A binder for the Sen15 domain-containing protein of Dacini fruit flies, a tRNA-splicing endonuclease subunit, faced two kinds of chemistry at one site. An exposed strand edge offered backbone groups for hydrogen bonding, while the helix beside it mixed greasy side chains with an acidic one.

The target sequence was: MNFVGTLRDFQVLGSKDQVKCALGARVFLDLQCDRRITNLEKCYNSDLNLVYLQGQRDDAFVAFIPVLSSQPLNLLDIENIQKCLTKCTCFTLAVCDTSSNILYYQMSSGVIKKPSCCAK

The starting minibinder, 68 residues long, was: MPSMEDRDHVIYLARKEDHDDFTVEVDGEPAARFRVPKNPEHHITIEQLELMLRLAFNAPNFREYELN

Computed backbone of the complex, before any changes:
């Protein structure tokens, strides 16, 4: 899968935000190389205008949220994402810079120490 | 060989009334907790997140911090 085809897939899903589609495509191509992730899917949530990816690691659903390294994280958006992604009580921020570097920050919410995406 | 930024970690966000708590686990063990006062924009920067991880990765024992 190449970048242009992947970017178009997010556009077809409904995102009109070209930056978010591009970030989603970068993360998708990076995650395809990770042998621990299976069933990686491109997703779009219209209520949140959110481009994301969903896959499975050890049979638990994991969501990946592409963001720019130069942009602050809005914690209200983080809460809303968690409320809408009910299959996953945790998610991973995929922080993209202007180069090809992507850093992954795994996050969970609430007081629970073991997020559902790391379920046994 | 993984770098410090590639270590197994999870950041737990607990949103409280007056502040937000970020608890960082490293390799399955709680390493640090960060108390962040709420701001009007409800933001945290990537630089703050990176600092939390760097402090947690280098902590000799569990510690609590306040970030402003």
């Amino acid at each position: 899968m190449n970048f242009v085809g992947t970017l178009r897939d997010f556009q077809v899903l409904g995102s009109k935000d070209q930056v978010k589609c591009a970030l989603g495509a970068r993360v998708f191509l990076d995650l395809q190389c990770d042998r621990r992730i299976t069933n990686l899917e491109k997703c779009y949530n219209s209520d949140l205008n959110l481009v994301y990816l969903q896959g499975q690691r050890d049979d638990a659903f994991v969501a990946f949220i592409p963001v720019l390294s130069s942009q602050p994280l809005n914690l209200l958006d983080i809460e809303n994402i968690q409320k809408c992604l009910t299959k996953c009580t945790c998610f991973t921020l995929a922080v993209c810079d202007t180069s090809s570097n992507i850093l992954y920050y795994q996050m969970s919410s609430g007081v629970i120490k073991k997020p559902s995406c790391c379920a046994k | 060989m993984p770098s410090m930024e590639d270590r197994d970690h999870v950041i737990y966000l607990a949103r409280k009334e007056d502040h937000d708590d970020f608890t960082v686990e490293v390799d399955g063990e709680p390493a640090a907790r960060f108390r962040v006062p709420k701001n009007p924009e409800h933001h945290i920067t990537i630089e703050q997140l990176e600092l939390m991880l760097r402090l947690a990765f280098n902590a000799p024992n569990f510690r609590e911090y306040e970030l402003n």

The binder's first strand paired with the target's edge at Gln106, Ser108 and Gly110. Its first two strands and a loop met the target helix bearing Leu75, Leu76 and Glu79, and its own helix lay against the target's Tyr105. All structures and binding effects described here came from a structure prediction model and are plausible estimates, not measurements. Each variant was made from the best design so far and compared with it.

With asparagine in place of the binder's Arg15, computed binding went down. Arginine had reached from the first strand to lie against the target's Leu75 and form a salt bridge with Glu79. The model could not place the variant reliably, but a short, neutral amide would presumably do neither job well.

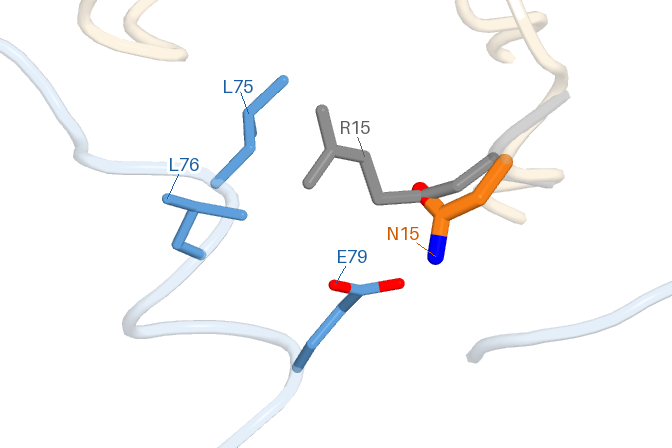
Asparagine (orange) in place of Arg15 (gray), laid onto the earlier pose beside target residues Leu75, Leu76 and Glu79 (blue). Only one of the repeated predictions is pictured each time, with dashes for its possible hydrogen bonds; some don't hold up in repeat predictions, and the text doesn't count them.

Lysine in place of both Phe22 and Leu49 made the design less likely to bind, by the model. Phe22, on the binder's second strand, had touched the target's Leu75, and Leu49, on its helix, the target's Tyr105. No trustworthy pose emerged. Charges probably suited these nonpolar contacts poorly, though neither swap could be blamed alone.

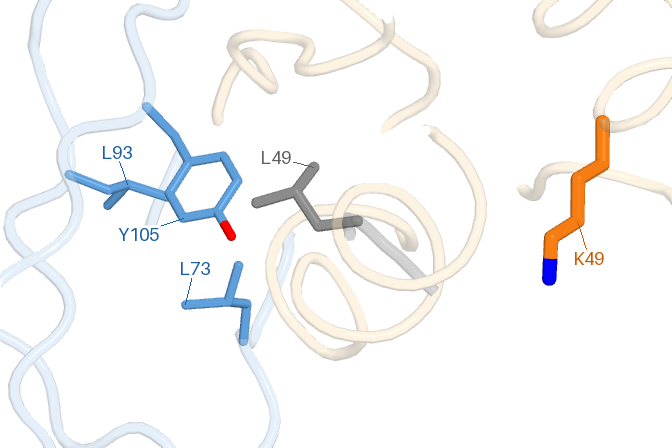
Lysine in place of Leu49, laid onto the earlier pose near target Leu73, Leu93 and Tyr105.

Tyrosine in place of Leu13 was predicted to bind far more tightly. Leucine had offered only backbone hydrogen bonds to the target's Ser108 and Gly110. Tyrosine kept these, settled against the target's Ile78, Glu79, Phe91, Ser108 and Ser109, and hydrogen-bonded to Gln82. Its ring apparently filled the space between the target's strand and helix. This became the best design so far.

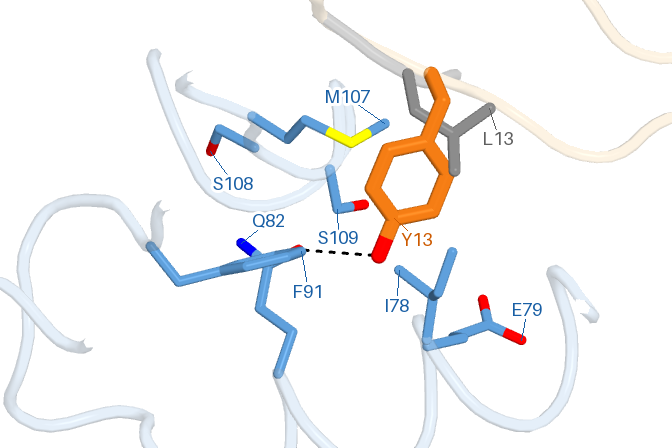
Tyrosine in place of Leu13, among target Ile78, Glu79, Gln82 and Phe91.

Proline in place of the new Tyr13 sent computed binding sharply down. It merely grazed the target's Gln82 and Ser108, and both the ring's packing and the backbone bonds at this position disappeared. Proline has no amide hydrogen to donate and fits strands badly, which likely compounded the loss of the ring.

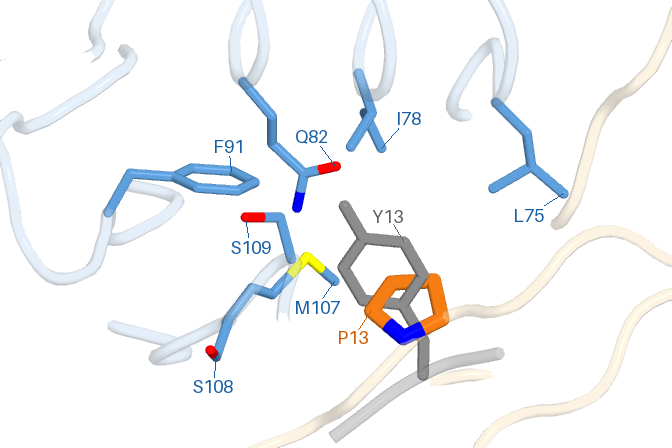
Proline in place of Tyr13, with target Ile78, Gln82, Phe91 and Ser108.

A variant with glycine in place of Met1 and threonine in place of His43 was more likely to bind, by the model. Position 1 had no lasting contact in either form. In the binder's loop, histidine had touched the target's Pro72 and Asn74, and the compact, branched threonine added Leu73. That made threonine the likelier contributor, although the swaps were not separated. Both were carried forward.

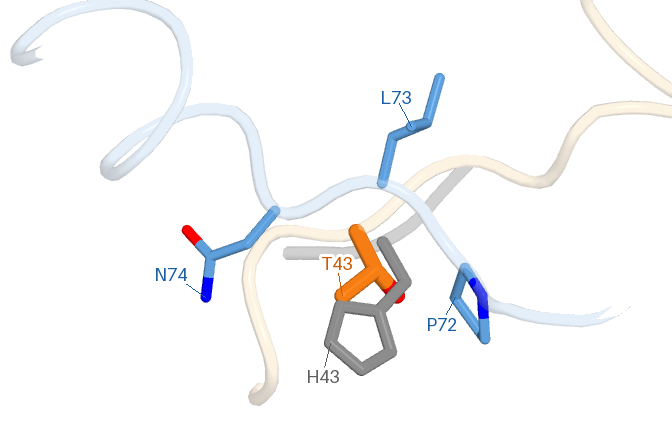
Threonine in place of His43, beside target Pro72, Leu73 and Asn74.

With glutamate in place of Arg15, the design was predicted to bind far more weakly. Arginine had by now rested on the target's Leu76 while pairing with Glu79. Glutamate paired with the target's Lys113 instead, in a shifted pose where the binder's Ile11 lost its backbone bond to the target's Gln106. Repulsion from Glu79 may have driven the rearrangement.

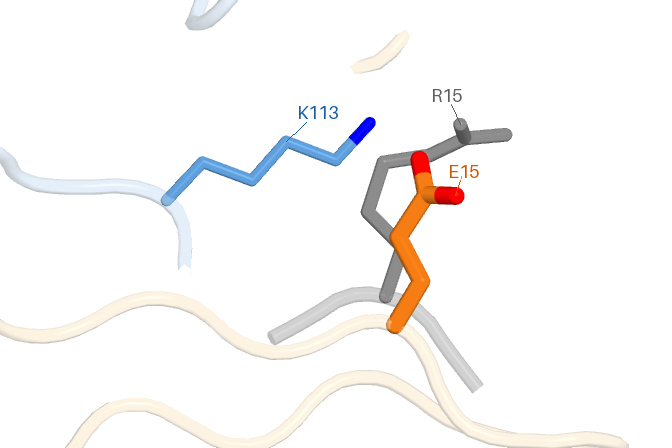
Glutamate in place of Arg15 near target Lys113, with the old binder laid onto the new pose.

Computed binding fell with arginine in place of Ala14 and glutamate in place of Thr43. Alanine had made no steady contact, and arginine only brushed the target's Gly110 and Val111. Glutamate retained threonine's contacts with the target's Pro72 and Leu73 but lost Asn74. A poorer loop fit was one possible cause, though either swap could have mattered.

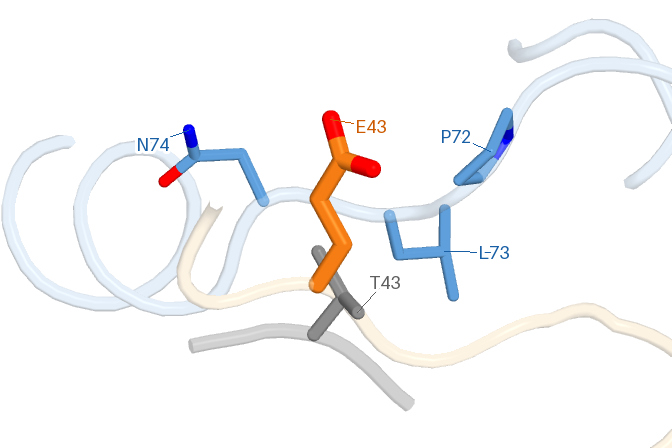
Glutamate in place of Thr43, beside target Pro72, Leu73 and Asn74.

Phenylalanine in place of Arg15 left computed binding about level. The salt bridge vanished and a few neighbouring contacts lapsed, but the ring lay against the target's Leu75, Ile78 and Glu79. Broad packing on this helix seemed able to substitute for charge pairing. Arginine was retained.

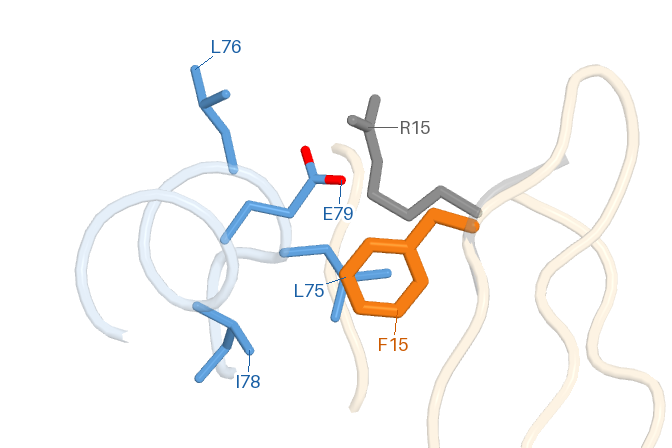
Phenylalanine in place of Arg15, with target Leu75, Leu76, Ile78 and Glu79.

Glutamine in place of Pro30 made no appreciable difference to predicted binding. Proline, on the binder's third strand, had leaned on the target's Ile112, which glutamine scarcely reached. This peripheral contact appeared to be worth little, and the swap was not kept.

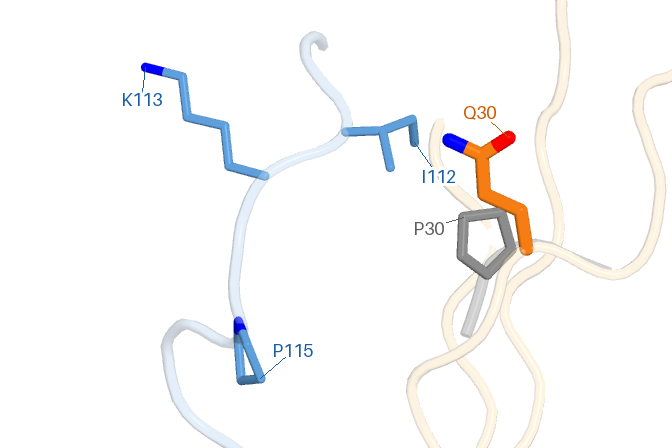
Glutamine in place of Pro30, near target Ile112, Lys113 and Pro115.

With aspartate in place of Glu64, the design was about as likely to bind, by the model. Neither acid held a contact with the target from the fourth strand. The salt bridge between the binder's Arg15 and the target's Glu79 dropped out while Arg15 gained the target's Leu75, again suggesting that the bridge was replaceable. Glu64 stayed.

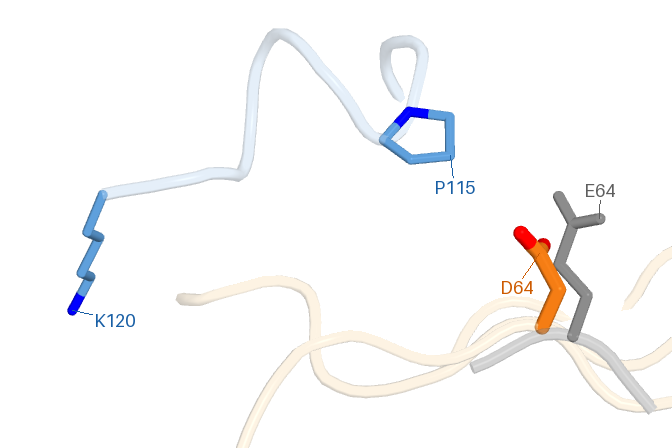
Aspartate in place of Glu64, with target Pro115 and Lys120.

Tryptophan in place of Asp20 raised computed binding. From the second strand, aspartate had touched only the target's Leu75, whereas the broad indole covered Leu75, Leu76 and Glu79. The gain plausibly came from burying more of the helix's nonpolar face, and perhaps from removing a negative charge near Glu79. This variant became the best design so far.

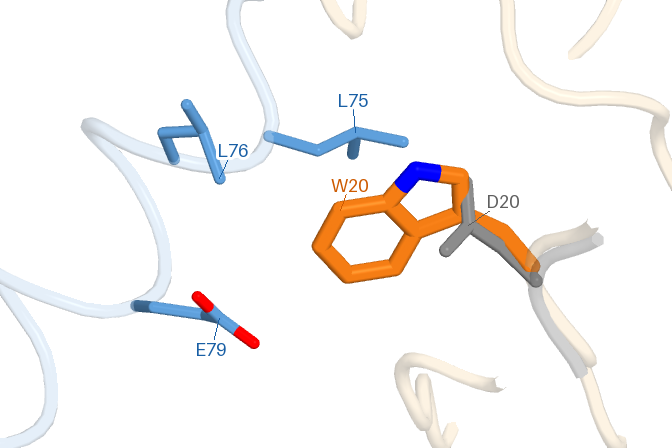
Tryptophan in place of Asp20, with target Leu75, Leu76 and Glu79.

Methionine in place of Val10, together with glycine in place of Leu49, left the design far less likely to bind, by the model. Valine had rested against the target's Gln106 and leucine against its Tyr105, but the new complex was too uncertain to interpret. Glycine removes a side chain and tends to destabilize helices, which made it a suspect without clearing methionine.

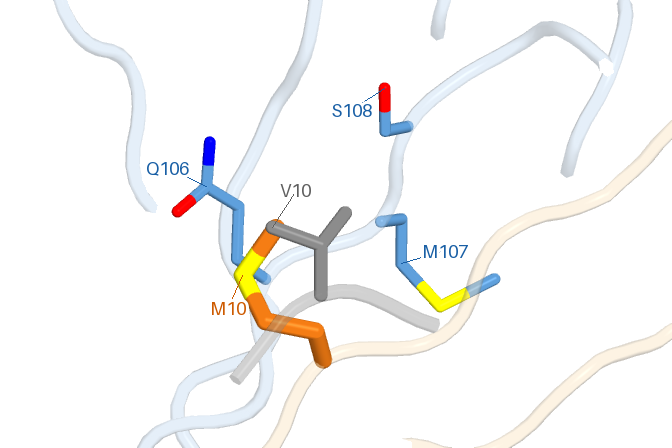
Methionine in place of Val10, near target Gln106, Met107 and Ser108.

A variant carrying valine in place of His9 and methionine in place of Trp20 was predicted to bind more weakly. Histidine had hydrogen-bonded to the backbone of the target's Gln106, which a valine side chain cannot do. Methionine touched the target's Leu75 but gave up Leu76 and Glu79. Either loss might have explained the decline.

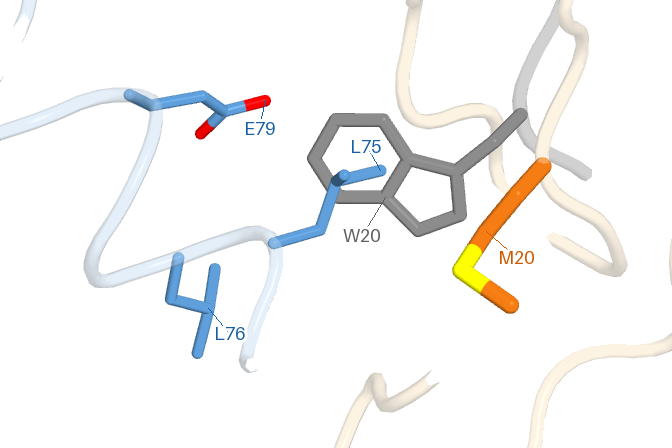
Methionine in place of Trp20, with target Leu75, Leu76 and Glu79.

Computed binding held steady with aspartate in place of Glu41 and valine in place of Leu53. Both acids, in the binder's loop, only skimmed the target's Asn74, and valine preserved leucine's contact with the target's Tyr105. Shortening these side chains while conserving their chemistry seemed tolerable, but neither swap was adopted.

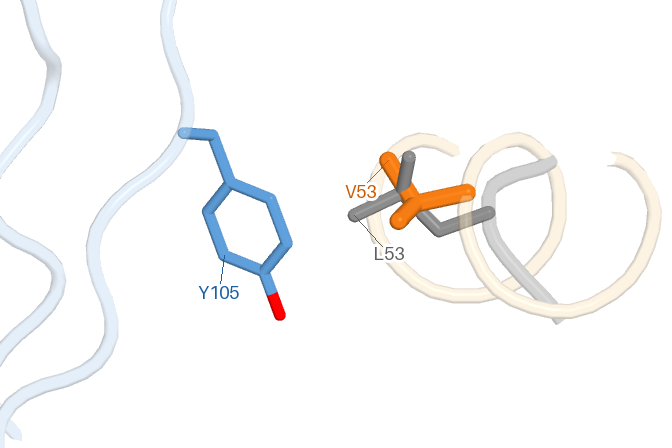
Valine in place of Leu53, beside target Tyr105.

Isoleucine in place of Glu50 was predicted to bind about equally well. Glutamate had hydrogen-bonded from the binder's helix to the target's Tyr105, whereas isoleucine hardly met that residue. The bond may have added little because water can satisfy the same groups. Glu50 remained.

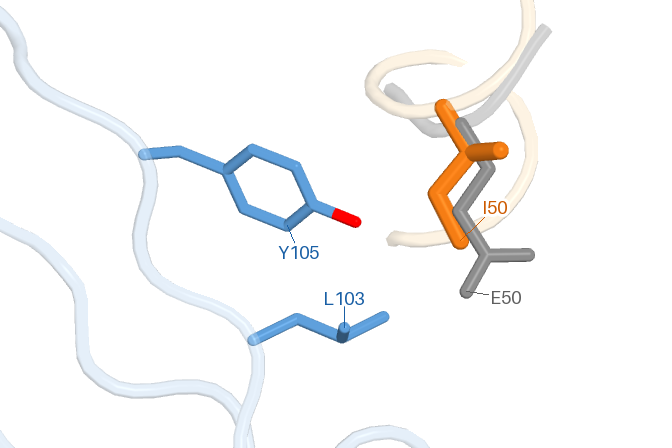
Isoleucine in place of Glu50, near target Leu103 and Tyr105.

With phenylalanine in place of Glu41 and glutamine in place of Leu49, computed binding dropped. Position 41 stayed at the fringe of the target's Asn74, and glutamine still lay on the target's Tyr105, so these contacts did not explain the result. Burying a polar amide may have been costly, though the binder's Thr43 also lost touch with the target's Asn74.

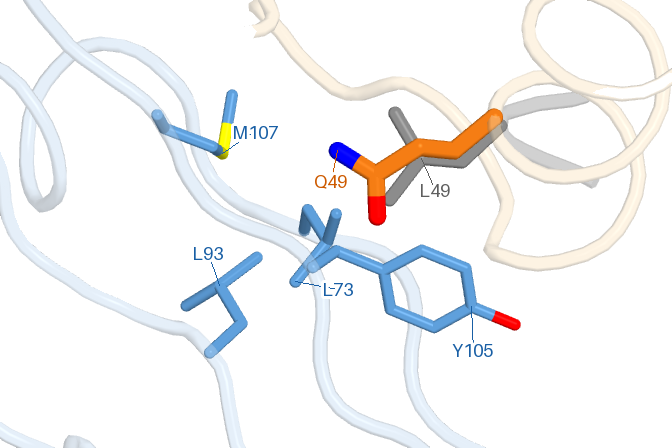
Glutamine in place of Leu49, among target Leu73, Leu93, Tyr105 and Met107.

Serine in place of Val10 and histidine in place of Arg15 made binding less likely, by the model. Serine exchanged valine's packing on the target's Gln106 for a hydrogen bond. Histidine hardly reached the target's Leu76 and Glu79, supplying neither arginine's salt bridge nor phenylalanine's packing. This fitted the other results at position 15, although serine may have contributed.

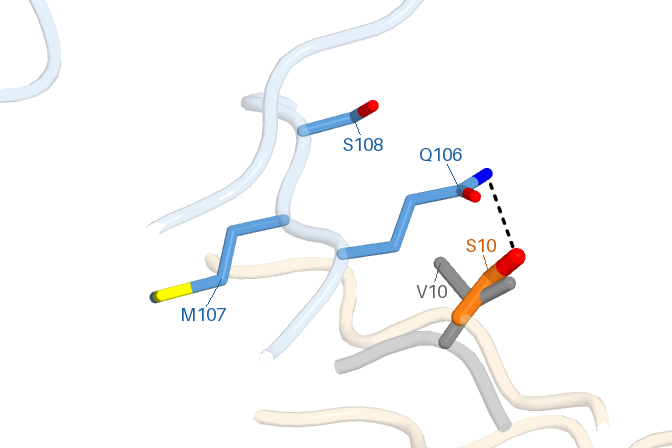
Serine in place of Val10, near target Gln106, Met107 and Ser108.

The best design overall carried glycine in place of Met1, tyrosine in place of Leu13, tryptophan in place of Asp20 and threonine in place of His43. It was predicted to bind far more tightly than the start, with a confidently modelled interface.

Its sequence was: GPSMEDRDHVIYYARKEDHWDFTVEVDGEPAARFRVPKNPEHTITIEQLELMLRLAFNAPNFREYELN

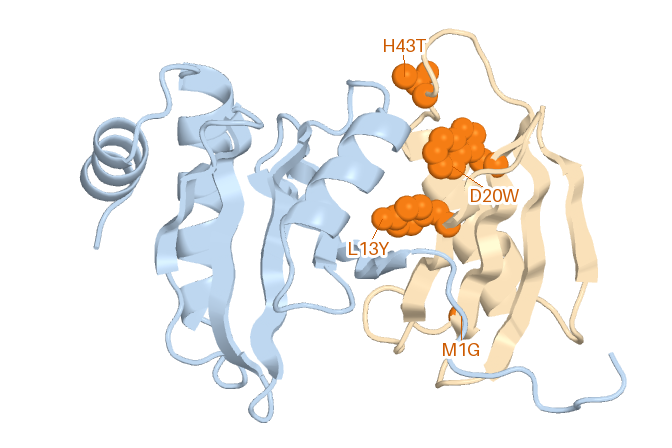
The final complex, with the target pale blue, the binder pale orange and the side chains that differ from the start as orange spheres.

The predictions favored a binder that paired with the target's strand edge through the backbone of positions 11 and 13, then covered the adjacent nonpolar surface with large rings. Tyrosine at binder position 13, against the target's Ile78 and Phe91, gave the largest computed gain, and tryptophan at 20 added cover over the target's Leu75 and Leu76. Binder position 15 did best with a side chain that engaged the target helix well, whether arginine by charge pairing or phenylalanine by packing.

On the weaker evidence of paired swaps, the predictions also favored threonine at binder position 43 against the target's loop, phenylalanine at 22 on its Leu75, and leucine at 49 on its Tyr105. Binder positions 30, 50, 53 and 64 tolerated the swaps tried. The choices to avoid, by the model, were proline in the pairing strand, an acidic or short polar residue at 15, and probably a polar residue or glycine at 49.